# Side-chain substitutions in a nanobody directed at a CdiI immunity protein domain

The site on this bacterial CdiI immunity protein domain-containing protein posed a problem of mixed chemistry. Its largely helical surface placed aliphatic side chains beside hydroxyl and acidic groups, so a binder had to cover nonpolar patches without leaving buried polar atoms unpaired. All structures and binding outcomes here were computed predictions, not measurements.

Target sequence: MHADSLARELAGLISDYLVGELDFGSFEQAFVGLTWNAHQLGDASLDEVVKDIEHALVQSRAHVFNETEFRRWLTDALHKLAVRT

Starting nanobody sequence: EVQLVESGGGLVQTGDSLRLSCAASGSGVYILNEAWFRQAPGKQRELVARVTSTGILRYADFAKVRFTISRDTAKQTVYLQMSSLRPEDTAVYYCAVETLEGEYWGQGTQVTVSS

Co-folded model of the target and the binder:
Amino acid sequence: MHADSLARELAGLISDYLVGELDFGSFEQAFVGLTWNAHQLGDASLDEVVKDIEHALVQSRAHVFNETEFRRWLTDALHKLAVRT
Amino acid sequence: EVQLVESGGGLVQTGDSLRLSCAASGSGVYILNEAWFRQAPGKQRELVARVTSTGILRYADFAKVRFTISRDTAKQTVYLQMSSLRPEDTAVYYCAVETLEGEYWGQGTQVTVSS
């Protein structure tokens, strides 16, 4: 899979969450399945986005992030994905 | 910054069809949702239909059978095909987009369905 294809799929996944088509658990499950070895593509900007989302997931599970903060991190991630091409 | 221009409204008879168009212009903005809303006199604005960036469609119950939302990505245009129109469909129809930068709305187009 090319890094651009992964970025597009990830952007769609985030978008579906933000518009209410996915809940947190479904988003997390799909995210892990999509990205579990993404670093092997060697794309630094994509790696940064993936790490940011991983952080947001961890902080949300730990109840450090509320829904508003989690959505902010996803919005920022989507913005980064939108500008890379 | 997105600008939306609706067209296709007008006066029609019960049973007629209409196709509404919403042309979007603007650059550099990721669109999350594209939608049609309507507002009849004295009522709250209500969703008619929407399509997500990944192509997921949602319709209000009143629209499920008679209305179809579609998108032409190349033209940056969203359509609402309305069939079997009834007097209760009389309303101002609004195009809306939800983006990473906020929501944008058109000015609305009047649809009037006579008996």

Numbering is sequential along each chain. In the starting model, the nanobody's CDR1 lay against target S15, V19, L78 and A82. CDR2 met target G12, S15, D16, V19 and E21, while CDR3 reached target L78 and H79. Each substitution was made in the nanobody's running best and compared with it.

## Trial 1: E34M

For the E34M variant, the interface with the target was predicted to bind about as well as the starting design. Neither glutamate nor methionine at this CDR1 position touched the target consistently, so removing the charge probably mattered little. E34 was retained.

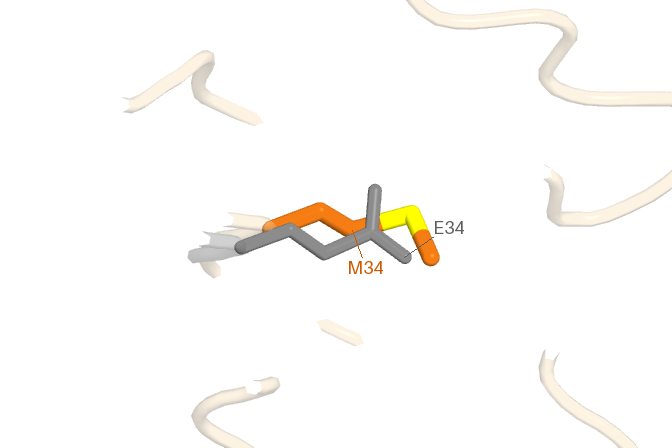
E34M with no target residue near enough to draw, in the close-up colours of gray for the old side chain, orange for the new and blue for target residues. Only one of the repeated predictions is pictured each time, with dashes for its possible hydrogen bonds; the text follows the consensus of the predictions, so the two can differ.

## Trial 2: S53D

Following S53D, the target was predicted to be bound far worse than by the running best. In CDR2, S53 had formed a hydrogen bond to target S15, whereas the variant could not be placed with confidence. Aspartate lacks serine's hydroxyl donor and may have been repelled by nearby target D16. S53 was retained.

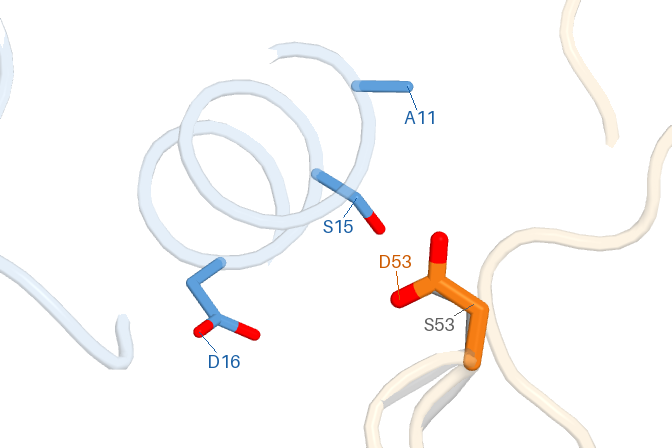
S53D laid onto the earlier design's pose, with target A11, S15 and D16.

## Trial 3: L32M

With L32M in place, predicted binding rose. Leucine at this CDR1 position had rested against target S15 alone. Methionine kept that contact and also reached target L18, V19 and L78. Its longer, flexible side chain apparently extended into a hydrophobic patch that branched leucine had left uncovered. This variant became the running best.

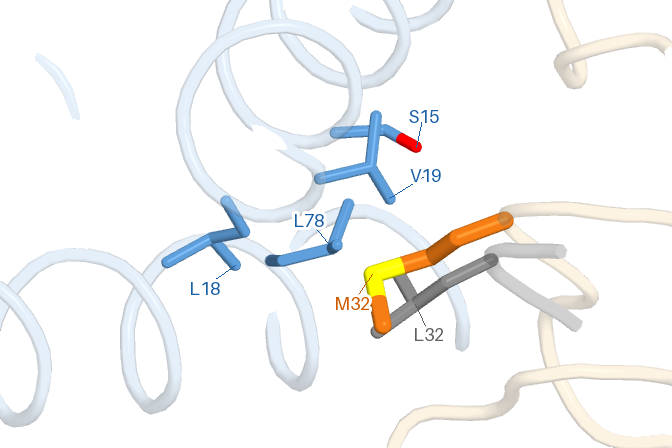
L32M with target S15, L18, V19 and L78.

## Trial 4: T52D

Following T52D, the complex with the target was predicted to be far less stable. T52, in CDR2, had only grazed target D16, V19 and E21, yet the variant had no reliable binding mode. A carboxylate near two target acids was probably unfavorable, even at a position with little direct contact. T52 was kept.

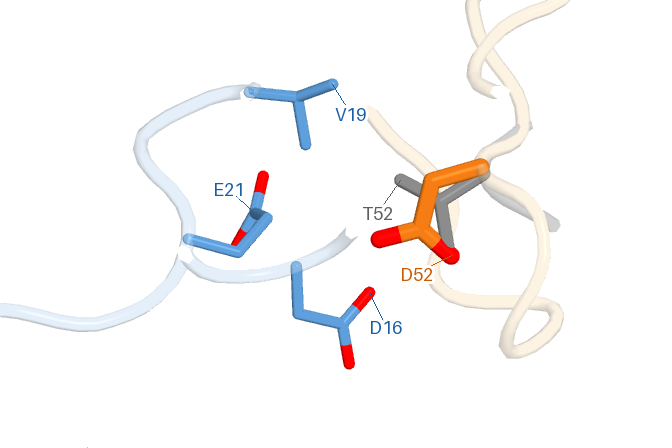
T52D superposed on the earlier design's pose, with target D16, V19 and E21.

## Trial 5: E34M

For the E34M variant, now carrying M32, predicted binding was essentially no different. Position 34 again formed no persistent target contact with either side chain, and the running best was unchanged.

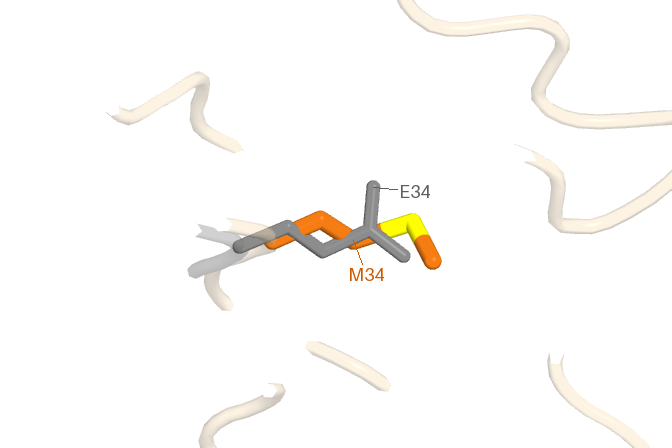
E34M, with no target residue within drawing distance.

## Trial 6: R50S

Following R50S, the target was predicted to be bound about as well as by the running best. R50, in CDR2, had lain against target E21 and formed a salt bridge with it. Serine made no lasting contact, and nanobody N33 also lost its contact with target V19. These losses may have been tolerated because nanobody R58 could still pair with the same glutamate. R50 was retained.

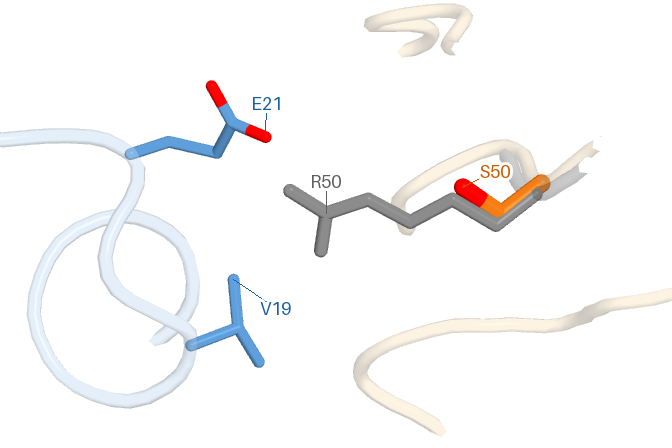
R50S with target V19 and E21.

## Trial 7: T54V

With T54V in place, predicted binding fell steeply. In CDR2, T54 had packed against target G12 and D16 and hydrogen-bonded to the latter. The valine variant yielded no dependable pose. Valine has nearly the shape of threonine but carries a methyl in place of the hydroxyl, which suggested that the hydrogen bond to the aspartate mattered greatly. T54 was kept.

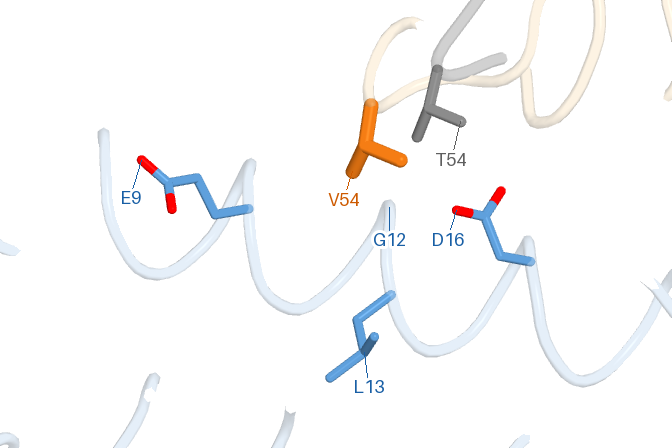
T54V laid onto the earlier design's pose, with target E9, G12, L13 and D16.

## Trial 8: S53L

Following S53L, the modelled complex was less stable. Leucine gave up serine's hydrogen bond to target S15 and merely brushed that residue. In CDR1, Y30 also lost contact with target S15, and M32 with target V19. Besides lacking a hydroxyl, the bulkier side chain may have disturbed the neighboring loop's fit. S53 was retained.

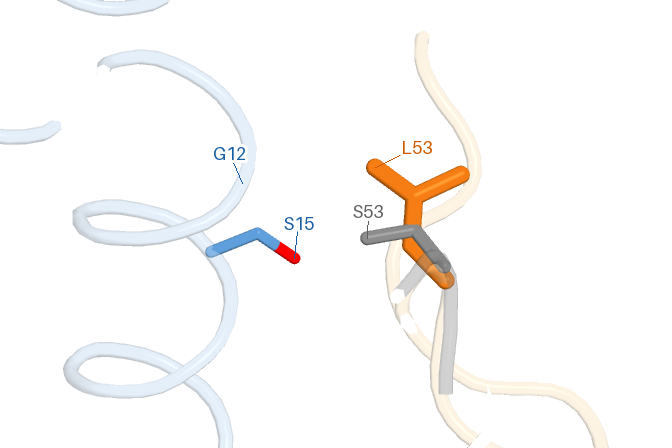
S53L with target G12 and S15.

## Trial 9: L100D

For the L100D variant, the interface was predicted to bind much as before. Like leucine, aspartate at this CDR3 position lay against target L78 and H79, and it added a hydrogen bond to the histidine. Nanobody Y30 meanwhile lost contact with target A82. The polar gain may have offset the reduced nonpolar burial. L100 was kept.

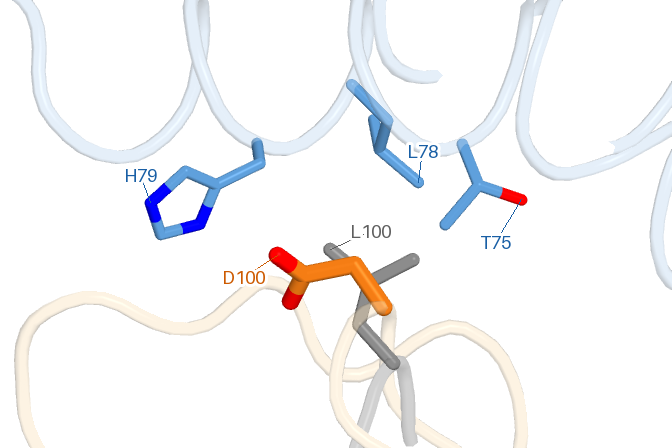
L100D with target T75, L78 and H79.

## Trial 10: L100I

Following L100I, the target was expected to be bound about as well as by the running best. Isoleucine preserved leucine's contacts with target L78 and H79 and also touched target T75. Together with the aspartate result, this suggested a tolerant position where an added contact counted for little. L100 was again kept.

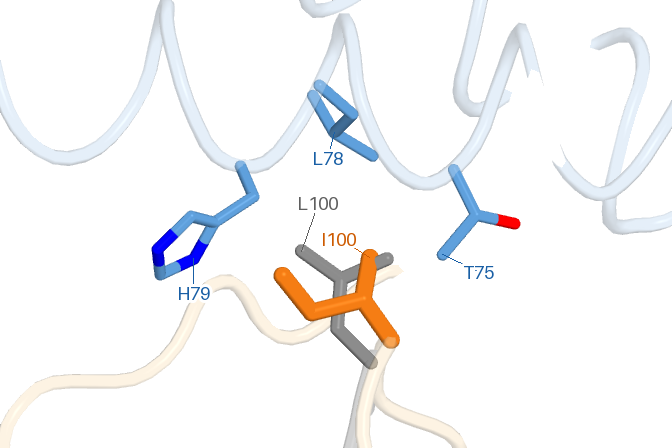
L100I with target T75, L78 and H79.

## Trial 11: R58N

With R58N in place, predicted binding fell. R58, in CDR2, had formed a salt bridge with target E21, which the shorter, neutral asparagine scarcely reached. Nanobody R50 was still present but apparently could not compensate, so R58 seemed the more important partner for this glutamate. R58 was retained.

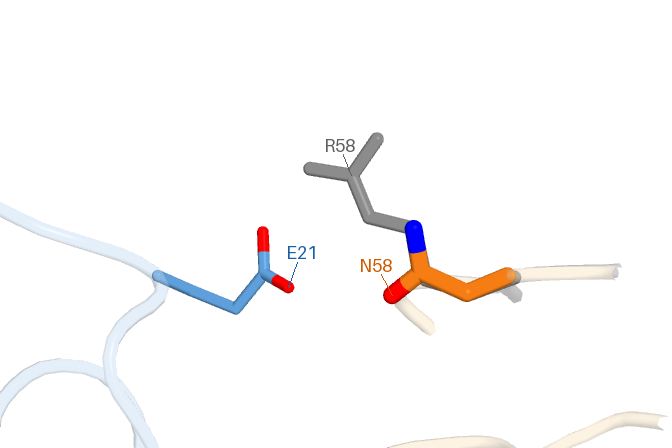
R58N with target E21.

## Trial 12: Y30S

Following Y30S, the complex was predicted to be far less stable. Y30, in CDR1, had spanned target A11, S15, L78 and A82, and the serine variant could not be positioned reliably. Serine offered a hydroxyl but no ring, implying that tyrosine's reach and broad surface were needed to bridge these helical segments. Y30 was kept.

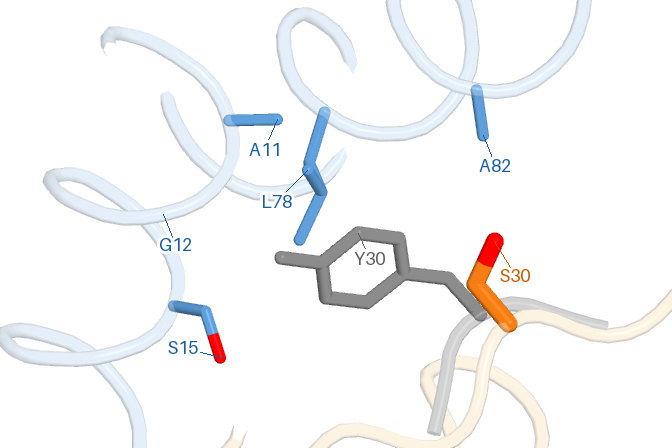
Y30S superposed on the earlier design's pose, with target A11, G12, S15, L78 and A82.

## Trial 13: N33I

For the N33I variant, the interface was predicted to bind better. Both asparagine and isoleucine at this CDR1 position contacted target V19, while nanobody R50 lost its close packing against target E21. The benefit therefore probably lay in the character of the contact, with a hydrocarbon replacing a polar amide against the valine. This variant, carrying M32 and I33, became the running best.

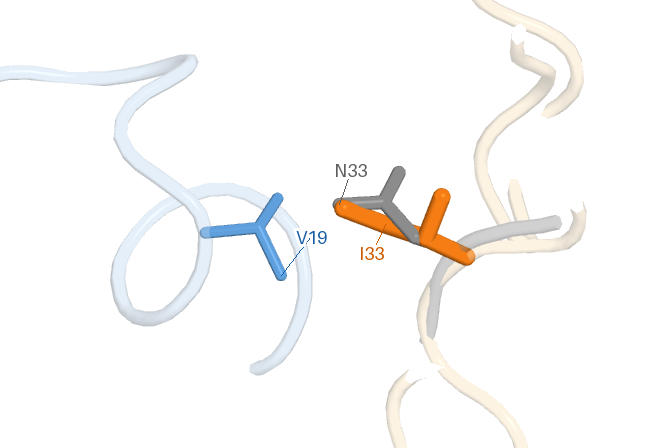
N33I with target V19.

## Trial 14: E34M

Following E34M, now adjacent to I33, the target was predicted to be bound about equally well. Neither residue at position 34 engaged the target steadily, despite the more hydrophobic neighbor. E34 was retained.

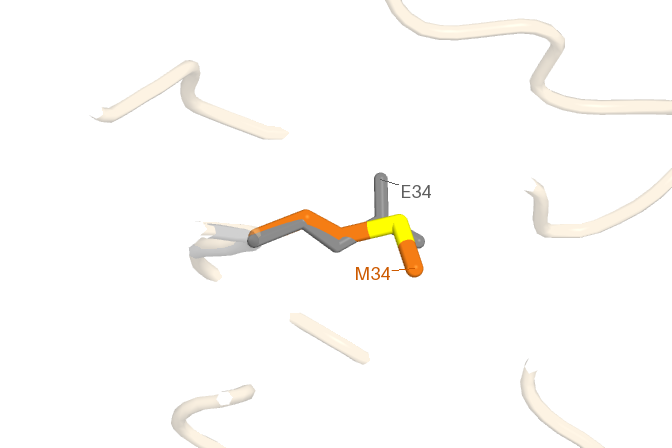
E34M, with no target residue close enough to appear.

## Trial 15: S53G

With S53G in place, predicted binding fell. The hydrogen bond to target S15 disappeared, and glycine only skimmed target G12 and D16. New hydrogen bonds, from nanobody Y30 to the backbone of target G12 and from nanobody T52 to target D16, did not make up the difference. Since acidic, bulky and minimal replacements all fared worse, serine's small hydroxyl side chain appeared particularly well suited here. S53 was kept.

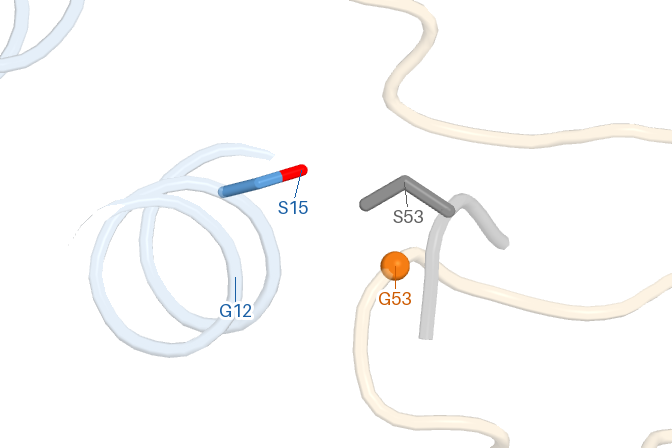
S53G with target G12 and S15.

## Trial 16: E103W

Following E103W, the complex was predicted to be more stable. Neither glutamate nor tryptophan at this CDR3 position touched the target consistently, although nanobody M32 regained a contact with target L78 that had lapsed in the running best. The contacts did not readily explain the gain, which may have arisen indirectly from loop conformation or the removal of a negative charge. The substitution was carried forward.

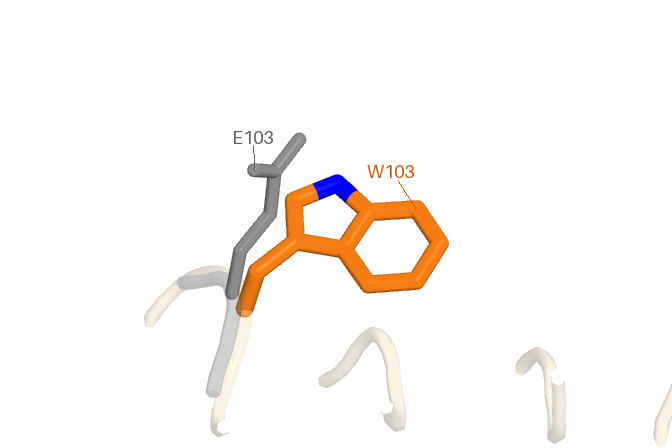
E103W, with no target residue near enough to be shown.

## The resulting design and the preferences of the site

The best design overall combined L32M, N33I and E103W. It was predicted to bind far better than the starting nanobody, with a confidently modelled interface.

Final nanobody sequence: EVQLVESGGGLVQTGDSLRLSCAASGSGVYIMIEAWFRQAPGKQRELVARVTSTGILRYADFAKVRFTISRDTAKQTVYLQMSSLRPEDTAVYYCAVETLEGWYWGQGTQVTVSS

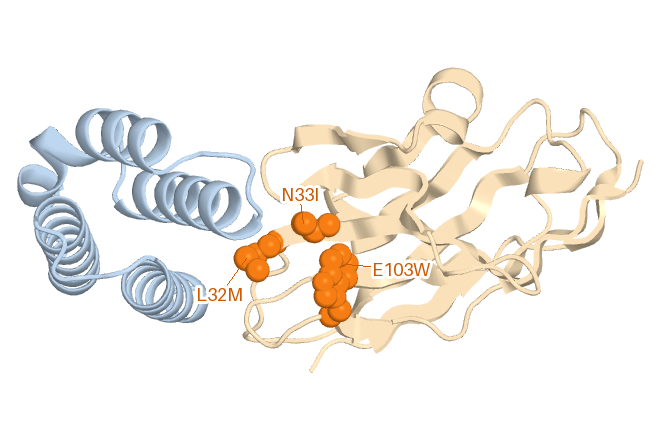
The whole final complex, with the target in pale blue, the nanobody in pale orange and the side chains that differ from the start as orange spheres.

In CDR1, the predictions favored nonpolar coverage: a large aromatic at position 30 across target A11, S15 and L78, a flexible hydrophobe at 32 reaching target L18, V19 and L78, and an aliphatic residue at 33 against target V19. In CDR2 they favored specific polar pairs, with the hydroxyls of S53 and T54 bonded to target S15 and D16, respectively, and R58 forming a salt bridge with target E21. Nanobody positions 34, 50 and 100 tolerated the replacements tried, and tryptophan was preferred to glutamate at 103 for uncertain reasons. The predictions argued against placing acids at 52 or 53 near the target's carboxylates, removing the hydroxyl at 53 or 54, neutralizing and shortening R58, or stripping the ring from position 30.